Researcher: The target is a sugar diacid recognition domain-containing protein from Pseudomonadota: MLTLDRTLAQSIVDRAMTIIDGNVNVMDHSGVIIASGEPARIGQLHEGALLVLSRQGRVEIDAALAQQLDAVRPGVNLPLIAEGRIVGCVGLTGDPQRIGQQPELVRMAAEVMLEQAGLLRLLARDAR

The starting nanobody, numbered sequentially like the target, is: QVQLQESGGGLVQAGGSLRLSCAASGNTSGIKASGWYRQAPGKERELVAGIFSSGYPFYADSVKGRFTISRDNAKNTVYLQMNSLKPEDTAVYYCAVYKRDSPYTPKVPEYWGQGTQVTVSS

Co-folded model of the target and the binder:
């Protein structure tokens, strides 16, 4: 069973931020930020993540919606799916109308990294 | 530290209604969001509905239009009105809050109730 731990989540953030120009947050299944390009945000509730978890899908946060939420900047938040279930969320800061396909590319890369981590755990268990 | 007490669960026929309550006690300052999760046997826990401290409510698509979340700040209580209940709504319903325990830290730990059983018979 794939899980999204803090170490893997931070690897996802770090890798994504070498490619895109903007902040990336990874949230756990409860909507709490467990990795970020801005370390001070780790441990905070991301209100946009709770919207993702309730809708089980993409959430765009424009400036108007960001003003109705606490400590949330405009951006796009997506579920991270592993083994057919949502294991967390990934979010990119930026104007949803200008950010293009970056959020979907980051989600895809993150899901590949999740799958890779799961395979490495399985191989390590079998080598024992 | 905050304590959560759920009430209002029970057995109801399909098409019926129930109203769940979640009363918060203890140190209730700093609550950022309150909500309801549910878990059916053999399934993952899922977010059903919630309400941010601003009063902004949100719902899972599967319950939108049937369930309504509300809050009474004077009583520190969150309600979930569940109408048009279906057998697939059968689950243990958990109240949860996200609460900042200290103004000096960014962390917003999650607190949970013990759960209340909702059973919808066909």
């Amino acid at each position: 069973m794939l899980t999204l731990d803090r170490t893997l989540a931070q690897s996802i953030v770090d890798r994504a931020m070498t490619i895109i120009d903007g902040n990336v947050n990874v949230m756990d299944h409860s909507g709490v930020i467990i990795a970020s390009g801005e370390p001070a945000r780790i441990g905070q509730l991301h209100e946009g993540a709770l919207l993702v978890l309730s809708r089980q899908g993409r959430v765009e946060i424009d400036a108007a919606l960001a003003q109705q939420l606490d400590a949330v900047r405009p951006g796009v938040n997506l579920p991270l799916i592993a083994e057919g279930r949502i294991v967390g969320c990934v979010g990119l800061t930026g104007d949803p109308q200008r950010i293009g396909q970056q959020p979907e590319l980051v989600r895809m890369a993150a899901e590949v990294m999740l799958e890779q981590a799961g395979l490495l755990r399985l191989l390590a268990r079998d080598a024992r | 530290q905050v304590q959560l007490q759920e009430s209002g669960g029970g057995l109801v026929q399909a098409g019926g209604s129930l109203r769940l309550s979640c009363a918060a006690s203890g140190n209730t300052s700093g609550i950022k969001a309150s909500g309801w999760y549910r878990q059916a046997p053999g399934k993952e826990r899922e977010l059903v509905a919630g309400i941010f401290s601003s009063g902004y409510p949100f719902y899972a698509d599967s319950v939108k239009g049937r369930f309504t979340i509300s809050r009474d700040n004077a009583k520190n209580t969150v309600y979930l009105q569940m109408n048009s209940l279906k057998p697939e709504d059968t689950a243990v319903y958990y109240c949860a809050v996200y609460k900042r325990d200290s103004p000096y830290t960014p962390k917003v730990p999650e607190y949970w109730g013990q759960g209340t059983q909702v059973t919808v018979s066909s």

Modeller: All structures and outcomes here are computed predictions, not measurements.

Researcher: The first round edits the binder with F52R+Y59S+K107L. F52 rests against target E47, L50, L51 and L69, while Y59 and K107 graze target S54 and G43. Could this cost predicted grip?

Modeller: Yes, the modelled grip loosens sharply, leaving no reliable pose. Arginine may suit that leucine patch poorly, but the edits can't be separated here.

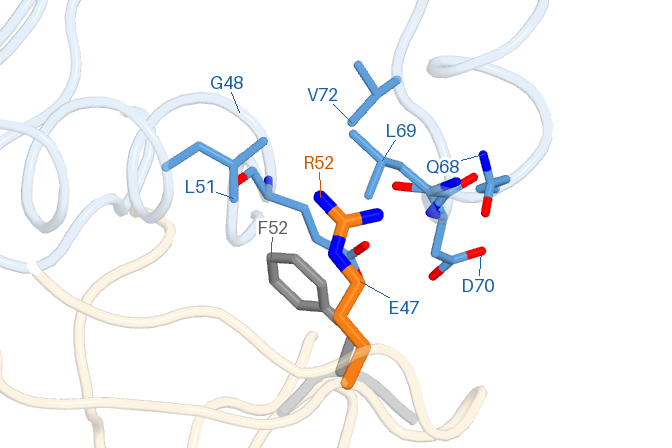
F52R overlaid on the starting pose near target E47, L51 and L69, with the old side chain gray, the new orange and the target blue. In every panel, a dashed line is a polar contact in that particular model; the text follows the consensus of the predictions, so the two can differ.

Researcher: Binder Y98 hydrogen-bonds to target S30's backbone and contacts S30, V32, L45 and L50. How would predicted affinity compare with only Y98I?

Modeller: Much lower, with no dependable placement. Isoleucine lacks tyrosine's reach and hydroxyl, which this version of the binder may rely on.

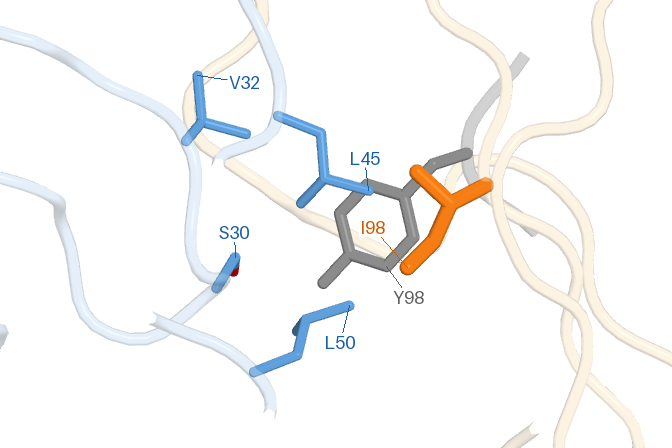
Y98I beside target S30, V32, L45 and L50.

Researcher: Take F52H+Y98Q+V108G. Alongside those two aromatics, it replaces binder V108, which contacts target Q44 and L45 and forms a backbone hydrogen bond with G43. Is predicted binding lost?

Modeller: Yes, it declines steeply, and the pose is uncertain. Stripping hydrophobic surface from three positions together is a plausible cause.

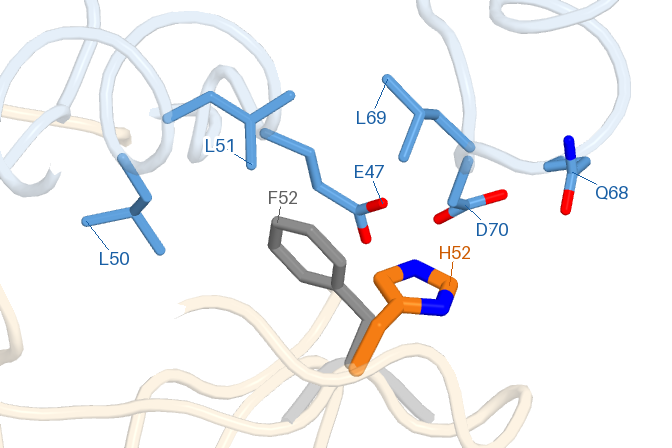
F52H overlaid on the starting pose near target E47, L50, L51 and L69.

Researcher: F52Y keeps the ring that meets the target's leucines. Is this variant expected to bind worse?

Modeller: Yes, far worse, and it finds no convincing pose. The site may have neither room nor a partner for the added hydroxyl.

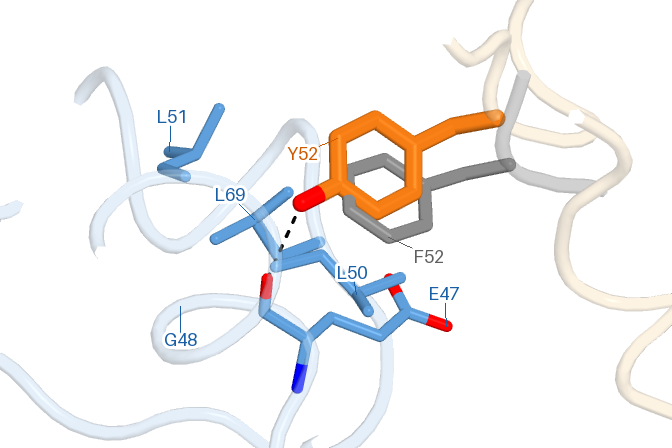
F52Y among target E47, L50, L51 and L69.

Researcher: Binder F58 lies against target L50, L51 and S54, P106 against Q44, and K107 just reaches G43. Predict the consequence of F58R+P106V+K107A for engagement.

Modeller: Probably much weaker engagement, with the placement unresolved. A charge facing leucines could be costly, though the other edits may contribute.

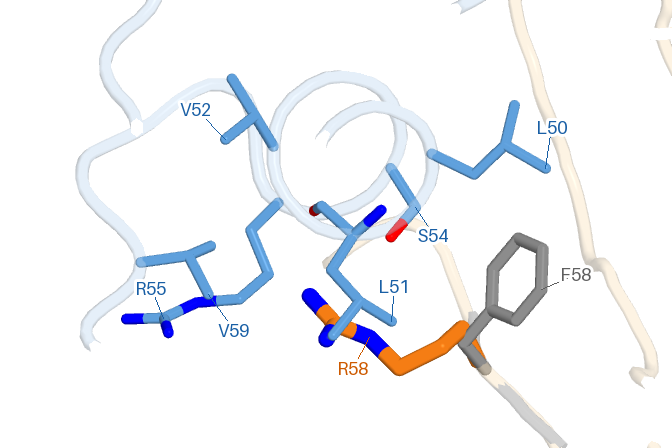
F58R overlaid on the starting pose near target L50, L51 and S54.

Researcher: F52L keeps a hydrophobic side chain facing the target's leucine patch. How is the computed favourability of binding affected?

Modeller: It drops a long way, and no trustworthy pose emerges. Together with F52Y, this suggests that phenylalanine's particular shape matters as well as its greasiness.

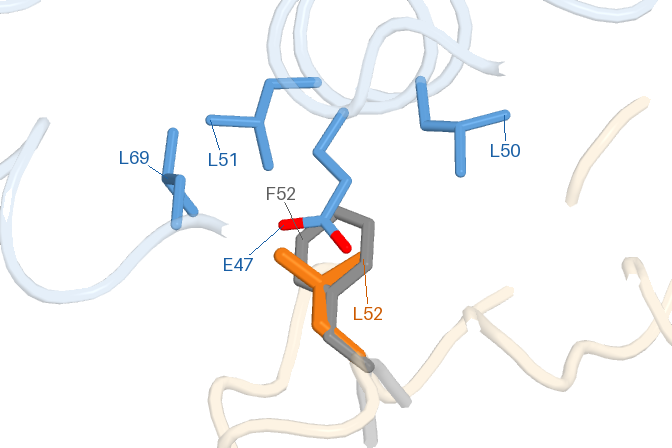
F52L among target E47, L50, L51 and L69.

Researcher: Binder E110 hydrogen-bonds to target S30. Could E110Q weaken the modelled hold?

Modeller: No, the predicted hold tightens greatly, making this the current lead. Q110 only brushes S30, so contacts don't explain the gain. Shedding a charge that is costly to partly bury might.

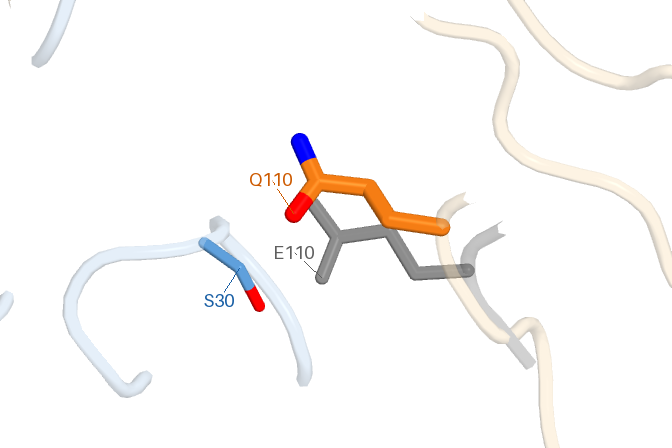
E110Q beside target S30.

Researcher: Binder P109, in CDR3, has no lasting target contact. Imagine the current lead with only P109G added. How does affinity compare?

Modeller: It is predicted to be higher, so the edit carries forward. G109 makes no steady contact either, but binder K107 now settles against target G43. Glycine may let the loop adjust.

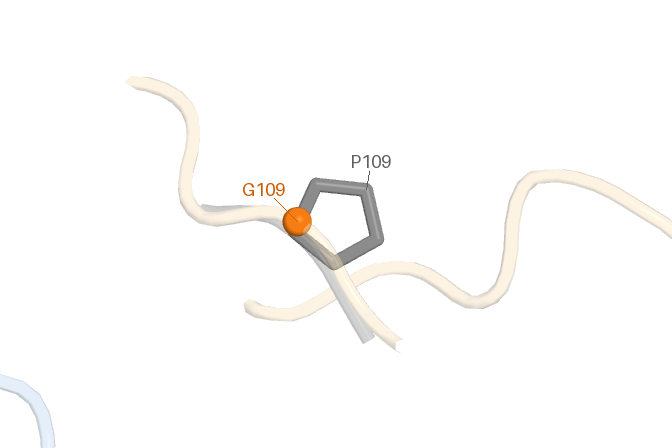
P109G, with no target residue close enough to draw.

Researcher: Binder K32 forms a salt bridge with target D70. Does K32R sacrifice predicted binding?

Modeller: No, it's preserved at about the same level, and the current lead keeps K32. Arginine makes the same bridge, so either positive side chain seems to serve.

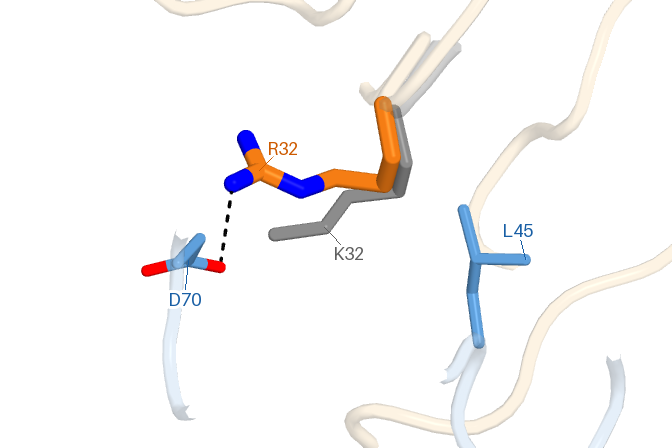
K32R near target L45 and D70.

Researcher: Binder Y59 skims target S54 and R55. Should we expect Y59Q to bind worse?

Modeller: No, about equally in the prediction, so Y59 stays. Glutamine skims the same residues, suggesting the ring adds little.

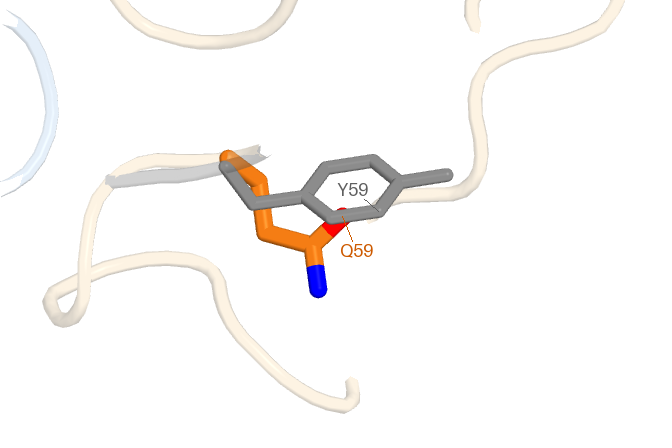
Y59Q, with no target residue within drawing range.

Researcher: Consider S29F+P57T+Y98I. Binder S29 and P57 lack steady target contacts, while Y98 touches target S30, L45 and L50 and bonds to S30's backbone. What do you predict for engagement?

Modeller: Probably stronger engagement, and this becomes the current lead. I98 keeps L45 and L50 but loses S30, while F29 and T57 make no steady contact. Binder E44, V108 and Q110 pick up target R85, V32 and S30, respectively.

Y98I fares badly in the starting design, so its effect appears to depend on context. Either its companions or the inherited P109G+E110Q could accommodate it, and no single edit can take the credit.

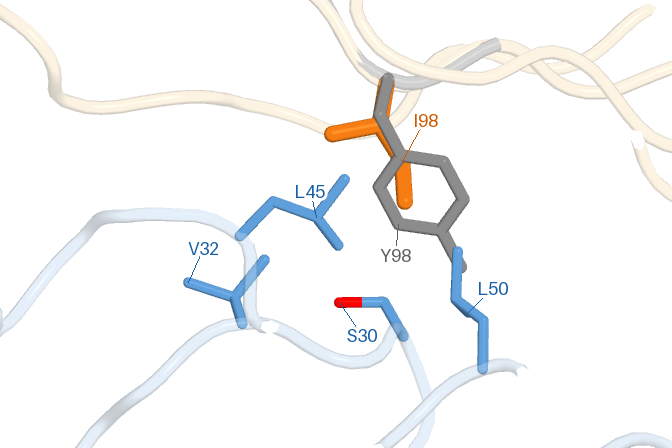
Y98I near target S30, V32, L45 and L50.

Researcher: In the current lead, binder F52 still meets target E47, L50, L51 and L69. What does F52R alone do to computed favourability?

Modeller: It falls sharply, with no credible pose. Any attraction to target E47 apparently cannot make up for losing the ring among the leucines.

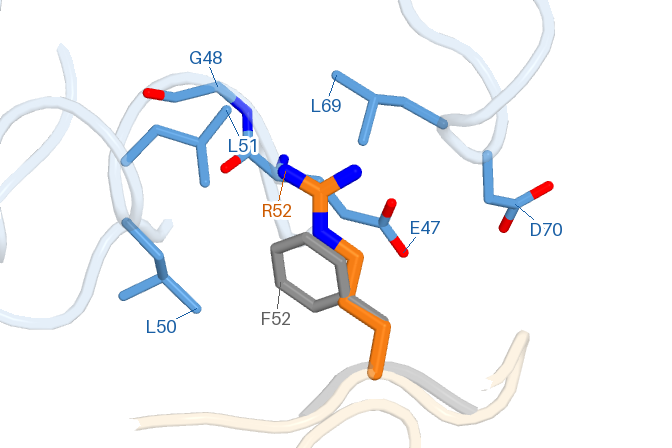
F52R overlaid on the lead's pose near target E47, L50, L51 and L69.

Researcher: Y59F removes the hydroxyl from the binder residue grazing target S54 and R55. Might the predicted grip suffer?

Modeller: No, it stays about as before, and the current lead stands. F59 keeps those faint contacts, and binder L47 adds one with target L53. Position 59 looks tolerant.

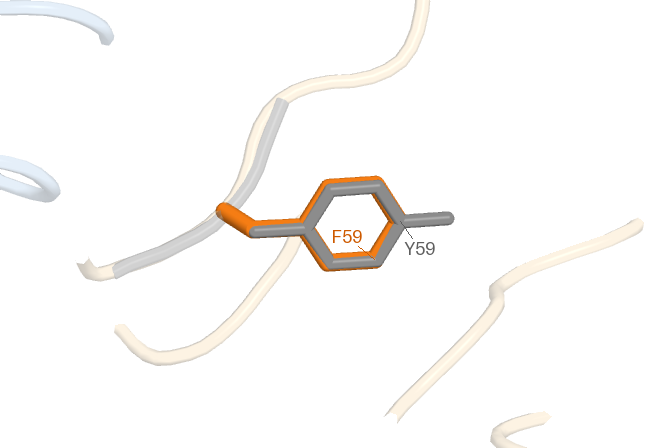
Y59F, with no target residue near enough to show.

Researcher: Suppose only F58S is added, replacing the ring against target L50, L51 and S54. Where does modelled affinity land?

Modeller: Far below the current lead's. S58 hydrogen-bonds to target S54, and binder L47 and Y56 gain target L53 and L51, respectively. These seem poor compensation for the ring's cover over the leucines.

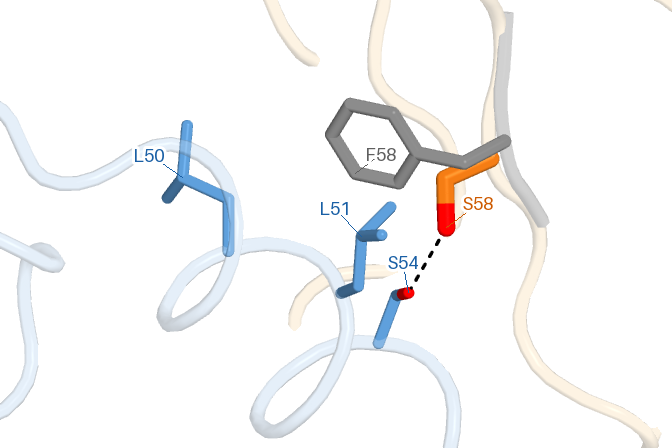
F58S beside target L50, L51 and S54.

Researcher: Now F52D+Y56W+V108P. Binder F52 occupies the leucine patch, and Y56 contacts target L65, Q68 and L69. V108 touches target V32, Q44 and L45 and bonds to G43's backbone. Is predicted binding lost?

Modeller: Yes, it declines heavily, without a reliable pose. Aspartate would bring negative charge near target E47, proline cannot donate a backbone hydrogen bond, and tryptophan is bulkier. Any of these could contribute.

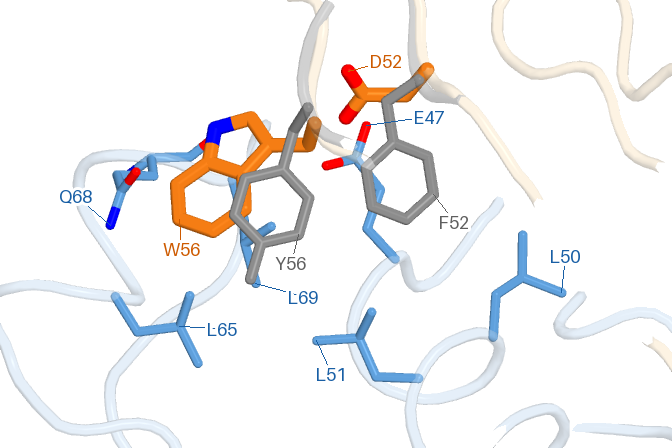
Y56W and F52D overlaid on the lead's pose near target E47, L51, L65, Q68 and L69.

Researcher: Which design is best overall?

Modeller: The one carrying S29F+P57T+Y98I+P109G+E110Q, predicted to bind far better than the start, with a confidently modelled interface: QVQLQESGGGLVQAGGSLRLSCAASGNTFGIKASGWYRQAPGKERELVAGIFSSGYTFYADSVKGRFTISRDNAKNTVYLQMNSLKPEDTAVYYCAVIKRDSPYTPKVGQYWGQGTQVTVSS

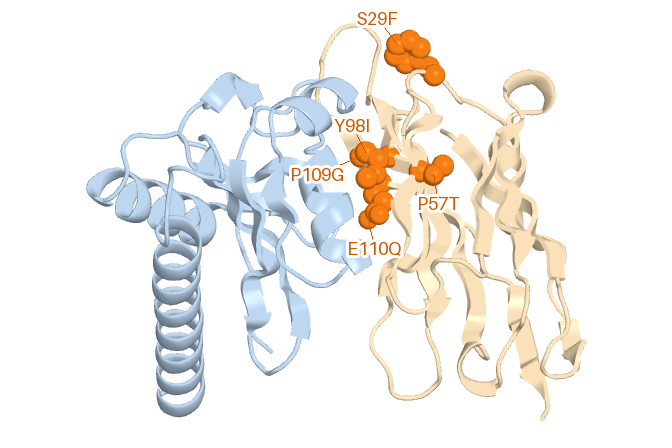
The final complex, with the target pale blue, the binder pale orange and changed side chains as orange spheres.

Researcher: What does this target want from a binder?

Modeller: The predictions favor hydrophobic cover for target L50, L51 and L69, supplied by phenylalanines at binder 52 and 58. Binder Y56 extends that cover to target L65, I98 meets L45 and L50, and V108 combines packing with a backbone bond to G43. Neither Y56 nor V108 is edited alone, so their requirements are less certain.

Around that core, the predictions favor lysine or arginine at binder 32 opposite target D70, neutral glutamine over glutamate at 110, and glycine over proline at 109. Position 59 accepts glutamine or phenylalanine. They argue against replacing F52, even with tyrosine or leucine, against trading F58's ring for a small polar group, and against assuming I98 works without the accompanying edits.